# Editing a minibinder against ribonuclease VapC

The target was bacterial ribonuclease VapC.

Target sequence: MIVVDTSVISYFLIPGPLHDAACAAARKDEWCAPILWRSEFRNVLSIYVRHQRLPIDEARGLMRLAENLLWGREFTVRSSTVLDCISRSHRSAYDCEFVALALDLGIPLVTTDDPVVDEFPNTAVHLRAYAG

Starting binder: RRFRHRNRHHHRRHSRRRRLRAAYRERRNVLIFLIVAVHNKMWAVRKKLAEIDDDGEEGKKKKAKLRAILSKLESVMDKFKALLEALLAKIEQQ

Structure prediction before any mutation:
Amino acid sequence: MIVVDTSVISYFLIPGPLHDAACAAARKDEWCAPILWRSEFRNVLSIYVRHQRLPIDEARGLMRLAENLLWGREFTVRSSTVLDCISRSHRSAYDCEFVALALDLGIPLVTTDDPVVDEFPNTAVHLRAYAG
Amino acid sequence: RRFRHRNRHHHRRHSRRRRLRAAYRERRNVLIFLIVAVHNKMWAVRKKLAEIDDDGEEGKKKKAKLRAILSKLESVMDKFKALLEALLAKIEQQ
Repeated sequence: MIVVDTSVISYFLIPGPLHDAACAAARKDEWCAPILWRSEFRNVLSIYVRHQRLPIDEARGLMRLAENLLWGREFTVRSSTVLDCISRSHRSAYDCEFVALALDLGIPLVTTDDPVVDEFPNTAVHLRAYAG
Repeated sequence: RRFRHRNRHHHRRHSRRRRLRAAYRERRNVLIFLIVAVHNKMWAVRKKLAEIDDDGEEGKKKKAKLRAILSKLESVMDKFKALLEALLAKIEQQ
């Protein structure tokens, strides 16, 4: 099992340059995420609806599909672990929530965010390197 | 012995339910992959359709072909979504 961030979920469900890598990661291992992923992915969908003419019914379908993909593997994360990650990095509290879950479960975080990989190299791995 | 036999029966029932849930989850993931693949094709076709600026007969023909492809992809999508819904209903009965 791996923790995935919202960028990896987005590349799996929405066309983009890392779609094939996200698909490879989904074949390789089961995905989990902090429950925060729902709010972040809704924000991603809002950008596509407003700026890229994604029909609202397709956005609803994509959200439901992501929820089905992560069903039973969504977690709340301890505030203390998140704050520890914040104290040791320059990443946002939102990024630190994904790192903190990976630390608490003792499993990797797969992400497309280079700063997260650079600042948490023992926990985070880039999607291209994981899928590779 | 008697307690061991009862425990073996309960253990076998739990193991069978675990294997069934794992098999249903794998089938679910396959259907999700297929739906994502069809969605990506639909997205590409819609993008091509939006890029056609020609209002003449050649433009109308190109748009009609793309709309026909999109209609076929929508039919395939409906079938895969129905299969996924049926599978999720079976998982809920477990």

Nothing was tested at the bench, and all structures and binding effects here are computed predictions.

## 1. Binder positions 2, 5 and 42

We begin in the binder's first helix, with arginine 2 to glutamine, histidine 5 to asparagine and methionine 42 to lysine. Only Met42 reached the target, grazing Glu58.

Predicted affinity was essentially unchanged, so the starting design remained the parent sequence. Lys42 formed a salt bridge with the target's Glu58, but exposed charge pairs compete with water and often yield little.

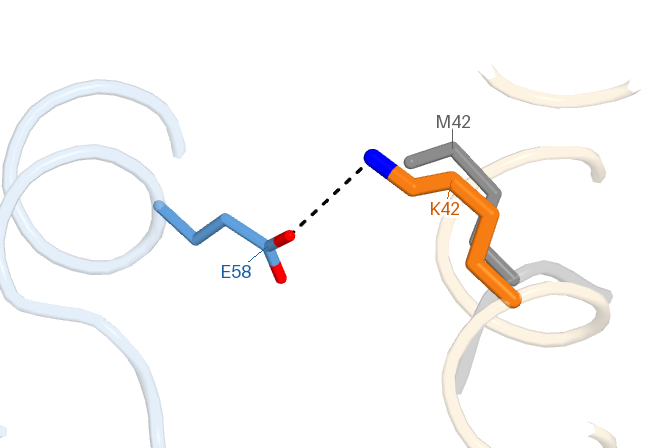
Methionine 42 to lysine beside the target's Glu58, with the old side chain gray, the new one orange and target residues blue. Here and below, any dashes link polar atoms that lie close in one sampled model; some don't hold up in repeat predictions, and the text doesn't count them.

## 2. Binder positions 32 and 33

Further back along that helix came isoleucine 32 to valine and phenylalanine 33 to leucine. Ile32 had rested against the target's Phe12, Leu65, Asn68 and Leu69, and Phe33 against its Phe12, Cys23, Ala26 and Arg27.

The pair was predicted to diminish binding, and the model could not place the binder reliably. Shrinking both side chains may have left this largely hydrophobic patch underfilled.

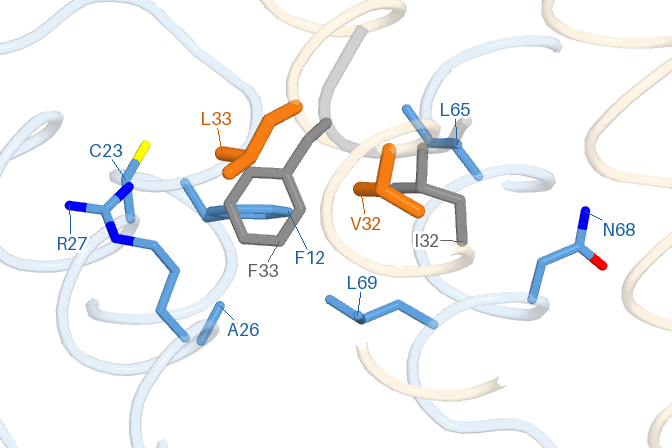
Isoleucine 32 to valine and phenylalanine 33 to leucine, with target residues including Phe12, Cys23, Leu65 and Leu69.

## 3. Binder positions 25 and 39

This variant combined arginine 25 to asparagine with histidine 39 to glutamine. Arg25 had sat near a like charge, the target's Arg73, while His39 leaned on the target's Leu62.

By the model, it was about as likely to bind as the parent sequence, which stayed. Asn25 removed the repulsion and Gln39 hydrogen-bonded to the target's Glu58, but the binder's Asn40 slipped off the target's Pro15. Gains and losses may have cancelled.

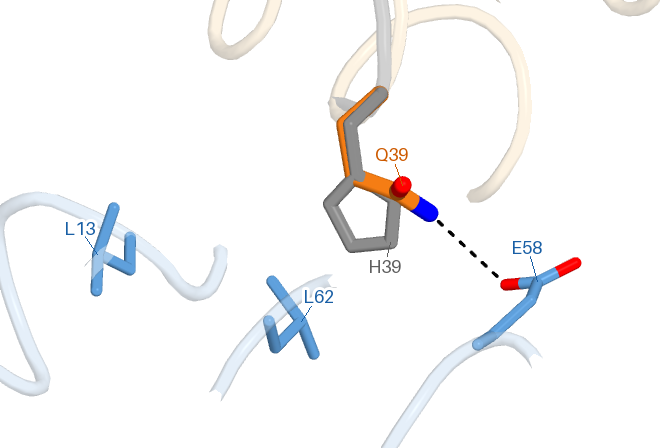
Histidine 39 to glutamine, with the target's Leu13, Glu58 and Leu62.

## 4. Binder positions 1, 30 and 33

Here the edits were arginine 1 to aspartate, valine 30 to glutamate and phenylalanine 33 to methionine. Of the old residues, only Phe33 had steady contacts, in the patch around the target's Phe12.

This variant was expected to enhance affinity, and it became the parent sequence. The binder's new Glu30 paired with the target's Arg27, while flexible Met33 kept contact with the target's Phe12, Cys23 and Arg27. A complementary charge beside hydrophobic packing is a plausible explanation, although no edit was tested alone.

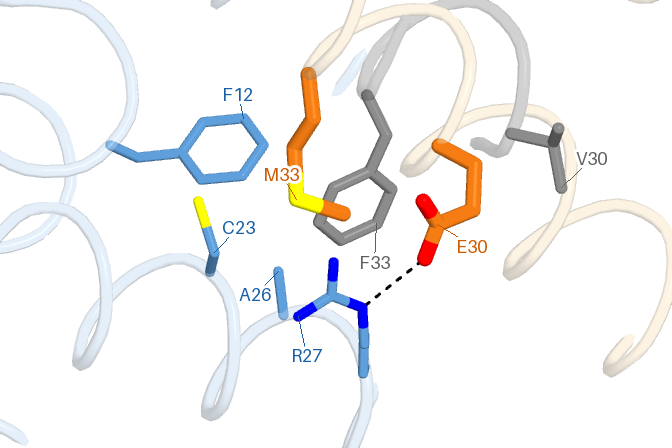
Valine 30 to glutamate and phenylalanine 33 to methionine, with the target's Phe12, Cys23, Ala26 and Arg27.

## 5. Binder positions 3, 4 and 50

Now take phenylalanine 3 to isoleucine, arginine 4 to histidine and alanine 50 to tyrosine. The first two residues had no lasting target contact, and Ala50 just brushed the target's Arg53.

The edits left predicted affinity about level and were not kept. Tyr50 lay against the target's Arg53, but covering a mobile loop side chain probably offered little.

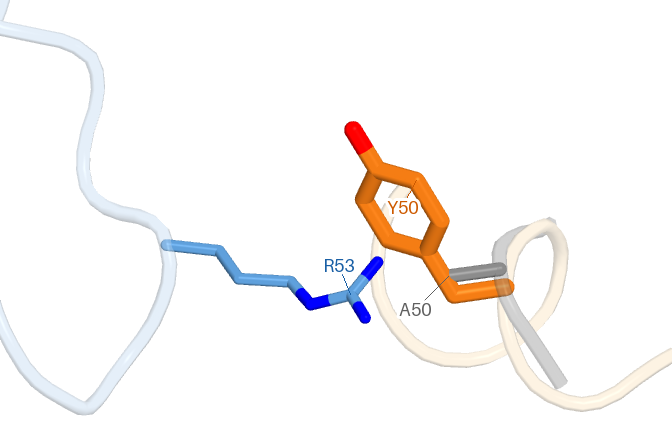
Alanine 50 to tyrosine beside the target's Arg53, with the old binder superimposed on the new pose.

## 6. Binder positions 29, 35 and 36

The edits in mid-helix were asparagine 29 to alanine, isoleucine 35 to leucine and valine 36 to tyrosine. In that order, the old residues had hydrogen-bonded to the backbone of the target's Ala26, touched its Leu65 and touched its Leu13.

Predicted affinity was much lower, and no dependable pose emerged. Tyrosine may have been too bulky for valine's space, and alanine could not supply asparagine's hydrogen bond.

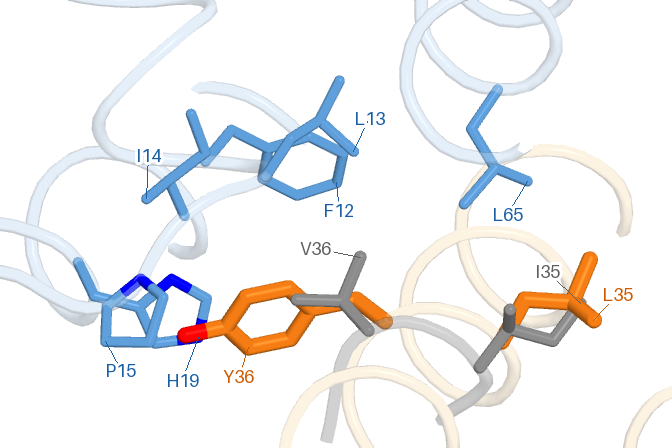
Isoleucine 35 to leucine and valine 36 to tyrosine, with target residues including Phe12, Leu13 and Leu65.

## 7. Binder positions 25, 36 and 47

This variant carried arginine 25 to histidine, valine 36 to alanine and lysine 47 to phenylalanine. Arg25 had formed a salt bridge with the target's own Glu30, Val36 met the target's Leu13, and Lys47 skimmed its Gln52.

The model judged it less likely to bind. His25 lost the bridge, and Phe47 found no partner. Ala36 still reached the target's Leu13, but presumably filled the space less well.

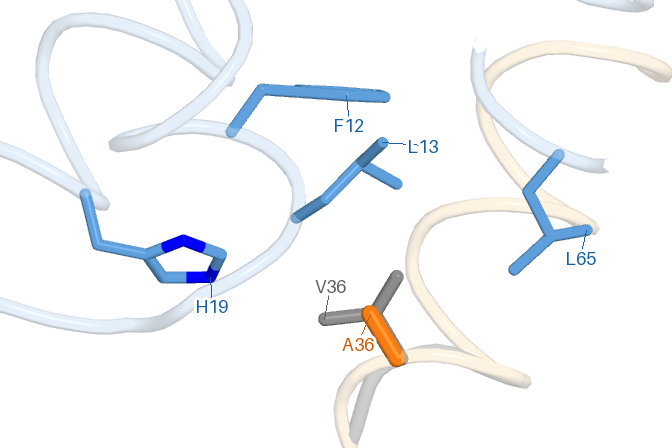
Valine 36 to alanine, with the target's Phe12, Leu13, His19 and Leu65.

## 8. Binder positions 2, 40 and 42

Arginine 2 to glutamine and methionine 42 to lysine returned, joined by asparagine 40 to histidine. Arg2 had no target partner, Met42 grazed the target's Glu58, and Asn40 rested on its Pro15.

Together they were predicted to boost binding, giving a new parent sequence. His40 hydrogen-bonded to the backbone of the target's Leu13 and nestled against its Ile14, Pro15 and His19, while Lys42 again bridged to its Glu58. The returning edits had done little in variant 1, which suggests, without proving, that histidine's polar ring suited this loop.

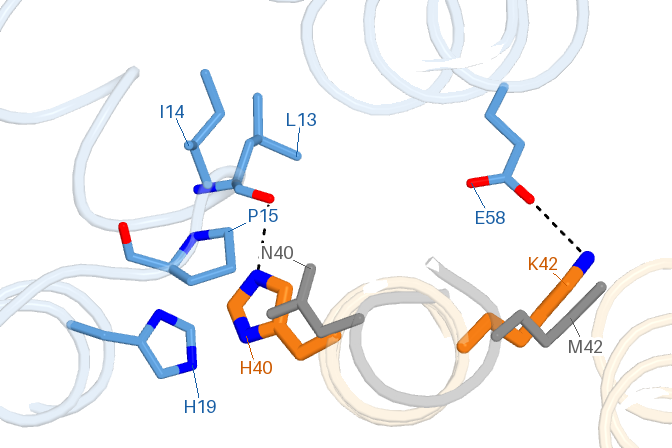
Asparagine 40 to histidine and methionine 42 to lysine, with the target's Leu13, Ile14, Pro15, His19 and Glu58.

## 9. Binder positions 30 and 88

One edit fell in each helix: glutamate 30 to methionine and leucine 88 to alanine. The glutamate had paired with the target's Arg27, and Leu88 lightly touched its Asn68.

Predicted affinity was lower. Neither replacement held a target contact, and losing the salt bridge seems likelier to have mattered than losing the marginal touch.

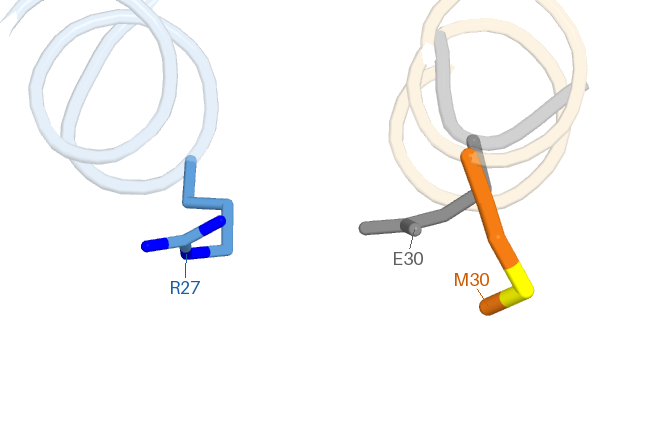
Glutamate 30 to methionine beside the target's Arg27.

## 10. Binder positions 25 and 39

Consider arginine 25 to aspartate with histidine 39 to methionine. Arg25 had bridged to the target's Glu30 while lying near its Arg73, and His39 rested on its Glu58 and Leu62.

No real change in affinity was expected, and the parent sequence stood. Asp25 now attracted the target's Arg73 but faced its Glu30, apparently trading one repulsion for another. Met39 preserved the contact with the target's Leu62.

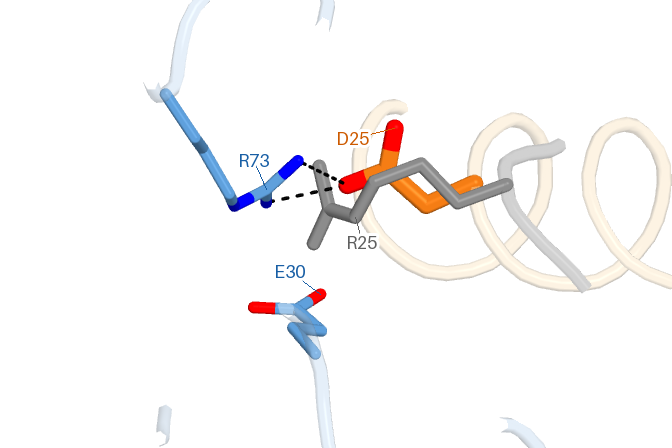
Arginine 25 to aspartate, with the target's Glu30 and Arg73.

## 11. Binder positions 63 and 88

In the second helix, the edits were lysine 63 to arginine and leucine 88 to asparagine. Lys63 had no steady partner, and Leu88 only skimmed the target's Asn68.

This variant was neither more nor less likely to bind, by the model, and was set aside. Asn88 hydrogen-bonded to the target's Asn68, but the binder's Arg28 let go of the target's Leu69, perhaps an even exchange.

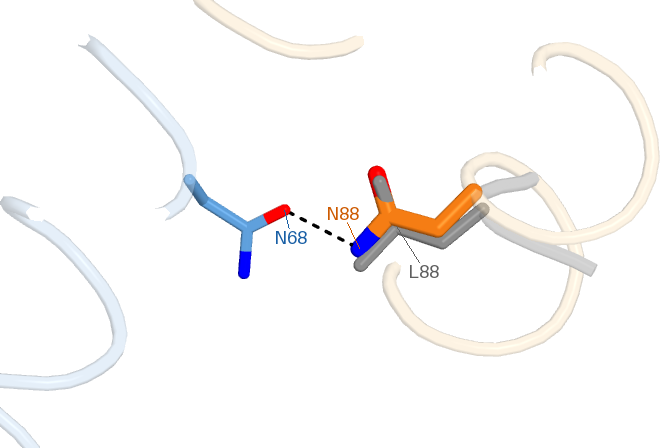
Leucine 88 to asparagine beside the target's Asn68.

## 12. Binder positions 30, 35 and 84

Next came glutamate 30 to leucine, isoleucine 35 to leucine and leucine 84 to isoleucine. The glutamate had bridged to the target's Arg27, Ile35 lay against its Leu65, and Leu84 brushed its Leu65 and Asn68.

The combination was expected to reduce affinity. Leu35 and Ile84 kept their predecessors' contacts, whereas Leu30 made none, so suspicion again fell on the missing negative charge.

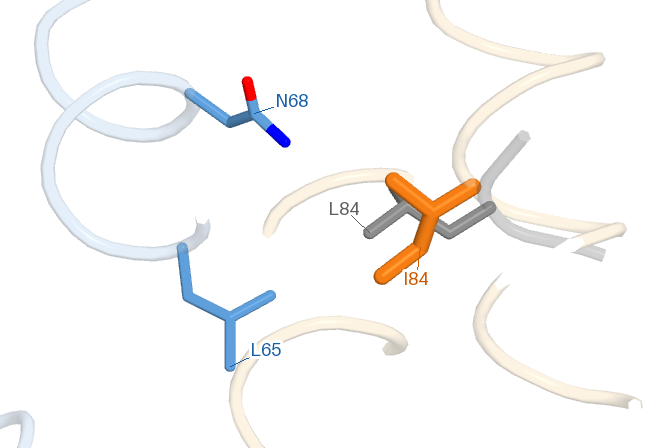
Leucine 84 to isoleucine, with the target's Leu65 and Asn68.

## 13. Binder positions 28, 43 and 46

These edits were arginine 28 to serine, tryptophan 43 to methionine and arginine 46 to tyrosine. Arg28 had hydrogen-bonded to the target's backbone at Asn68 and Leu69. Trp43 spanned the target's Ile14, Pro15, Tyr48 and Leu54, and Arg46 touched its Pro55 and bridged to its Glu58.

The variant was predicted to diminish binding sharply. Ser28 lost contact, Met43 retained only the target's Leu54, and Tyr46 lay on its Pro55 and Glu58. Losing tryptophan's broad ring probably hurt, though the edits' effects could not be separated.

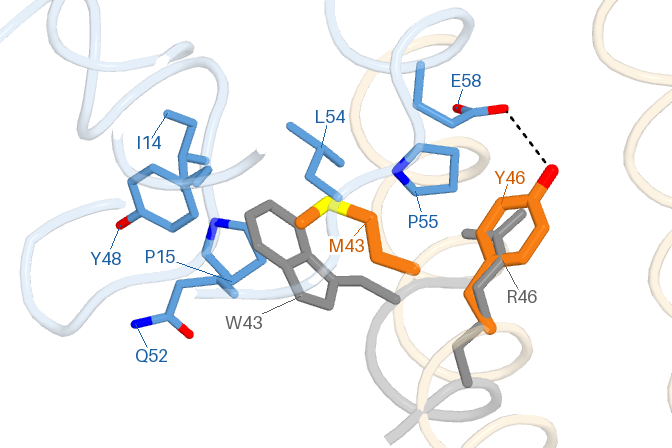
Tryptophan 43 to methionine and arginine 46 to tyrosine, with target residues including Pro15, Tyr48, Leu54, Pro55 and Glu58.

## 14. Binder positions 30, 36 and 40

Here we have glutamate 30 to aspartate, valine 36 to phenylalanine and histidine 40 to asparagine. The old residues had engaged, respectively, the target's Arg27, its Leu13 and the stretch from its Leu13 to His19.

The model found this variant far less likely to bind and settled on no trustworthy pose. As in variant 6, a ring at binder position 36 may have crowded the interface. Shortening the other two side chains could have added to the cost.

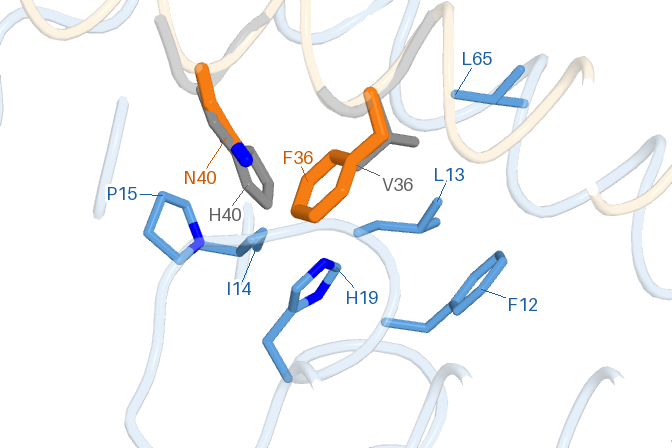
Valine 36 to phenylalanine and histidine 40 to asparagine, with target residues including Leu13, Ile14, Pro15 and His19.

## 15. Binder positions 30, 39 and 84

Glutamate 30 to arginine came with histidine 39 to alanine and leucine 84 to isoleucine. The glutamate had paired with the target's Arg27, His39 covered its Glu58 and Leu62, and Leu84 grazed its Leu65 and Asn68.

Predicted affinity was far lower. Arg30 found no partner, and Ala39 no longer reached the target's Leu62. Reversing a useful charge while stripping away packing could explain the size of the drop.

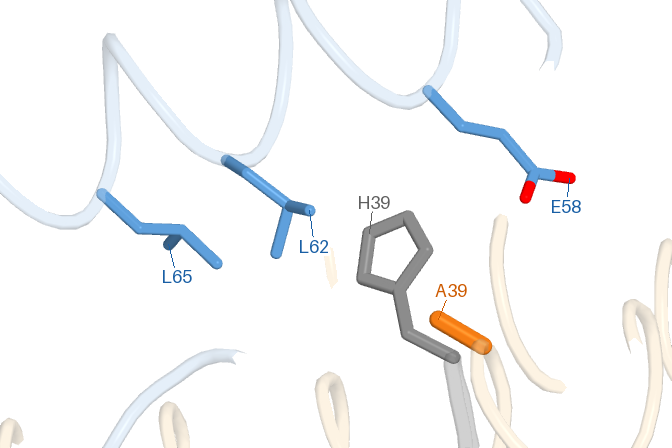
Histidine 39 to alanine, with the target's Glu58, Leu62 and Leu65.

## 16. Binder positions 36 and 39

Now take valine 36 to asparagine and histidine 39 to arginine. Val36 had sat against the target's Leu13, and His39 against its Glu58 and Leu62.

These edits were expected to reduce affinity greatly. Asn36 and Arg39 gained hydrogen bonds to the target's backbone, at Phe12 and Leu13 respectively, yet the binder's salt bridges to the target's Arg27 and Glu58 vanished. Burying polar groups on a hydrophobic surface probably cost more than the new bonds repaid.

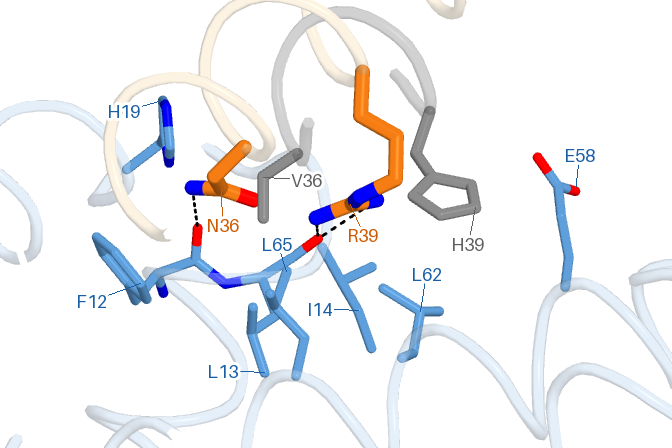
Valine 36 to asparagine and histidine 39 to arginine, with target residues including Phe12, Leu13, Glu58 and Leu62.

## 17. Binder positions 28, 39 and 46

This variant joined arginine 28 to serine, histidine 39 to asparagine and arginine 46 to tryptophan. Arg28 had held the target's backbone at Asn68 and Leu69, His39 met its Glu58 and Leu62, and Arg46 met its Pro55 and Glu58.

It was less likely to bind, according to the model. Ser28 made no steady contact, Asn39 made only faint ones, and Trp46 merely brushed the target's Gln52. The interface seems to have loosened at all three sites.

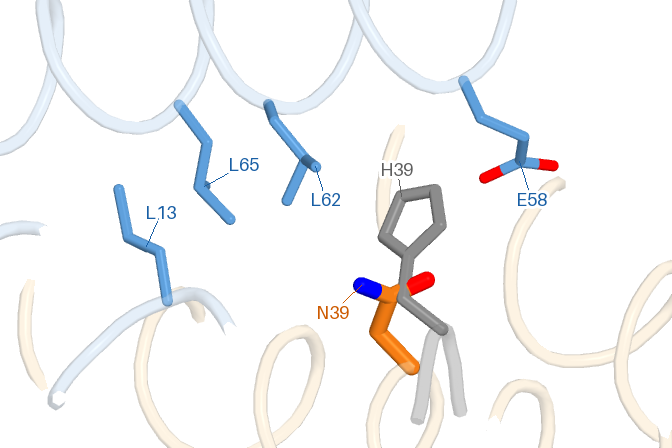
Histidine 39 to asparagine, with the target's Leu13, Glu58, Leu62 and Leu65.

## 18. Binder positions 22 and 46

The edits here were alanine 22 to lysine and arginine 46 to tyrosine, both in the first helix. Ala22 had no target partner, while Arg46 lay on the target's Pro55 and bridged to its Glu58.

Predicted affinity was higher, and this variant became the parent sequence. Lys22 made no steady contact. Tyr46 covered the target's Pro55 and Glu58, and the binder's His39 gained a hydrogen bond to that glutamate, although its Arg28 lost its bonds to the target's backbone. Aromatic rings often sit well on proline, so tyrosine may have helped. If so, the other edits in variant 13 had masked its benefit.

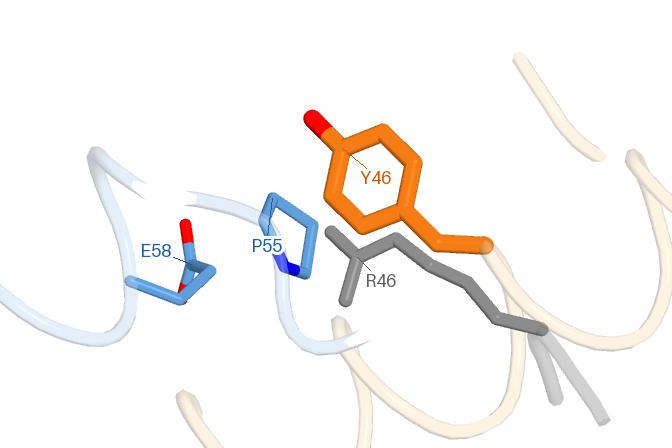
Arginine 46 to tyrosine, with the target's Pro55 and Glu58.

## What the predictions favored for VapC

The best design carried the edits of variants 4, 8 and 18. Its modelled interface was confident, and its predicted affinity was far higher than at the start.

Final binder: DQFRHRNRHHHRRHSRRRRLRKAYRERRNELIMLIVAVHHKKWAVYKKLAEIDDDGEEGKKKKAKLRAILSKLESVMDKFKALLEALLAKIEQQ

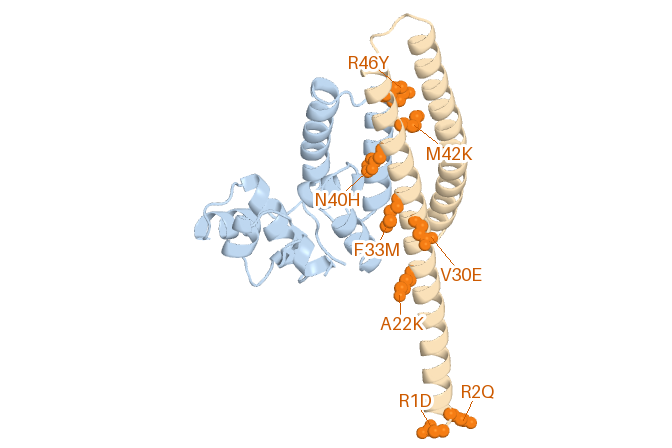
The final complex, with the target pale blue, the binder pale orange and side chains that differ from the start as orange spheres.

The binder's first helix carried nearly the whole interface. The predictions favored hydrophobic Ile32, Met33 and Ile35 over the target's Phe12, Cys23, Leu65 and Leu69, with compact Val36 against its Leu13. Further along, they favored rings: His39 on the target's Leu62 and Glu58, His40 and Trp43 on the loop around its Pro15, and Tyr46 on its Pro55. Glutamine and methionine also appeared tolerable at binder position 39.

At binder position 30 they favored glutamate, probably for its reach to the target's Arg27, although that bridge was not among the final model's main contacts.

Because edits came in groups, these preferences remain inferences. The predictions argued against replacing the binder's Glu30, making position 36 bulkier, smaller or polar, and shrinking positions 32 and 33 together. Variants with alanine, asparagine or arginine at 39, or without Arg28 or Trp43, also fared poorly. Extra contacts at the rim seldom sufficed, and the predictions favored keeping the central packing intact.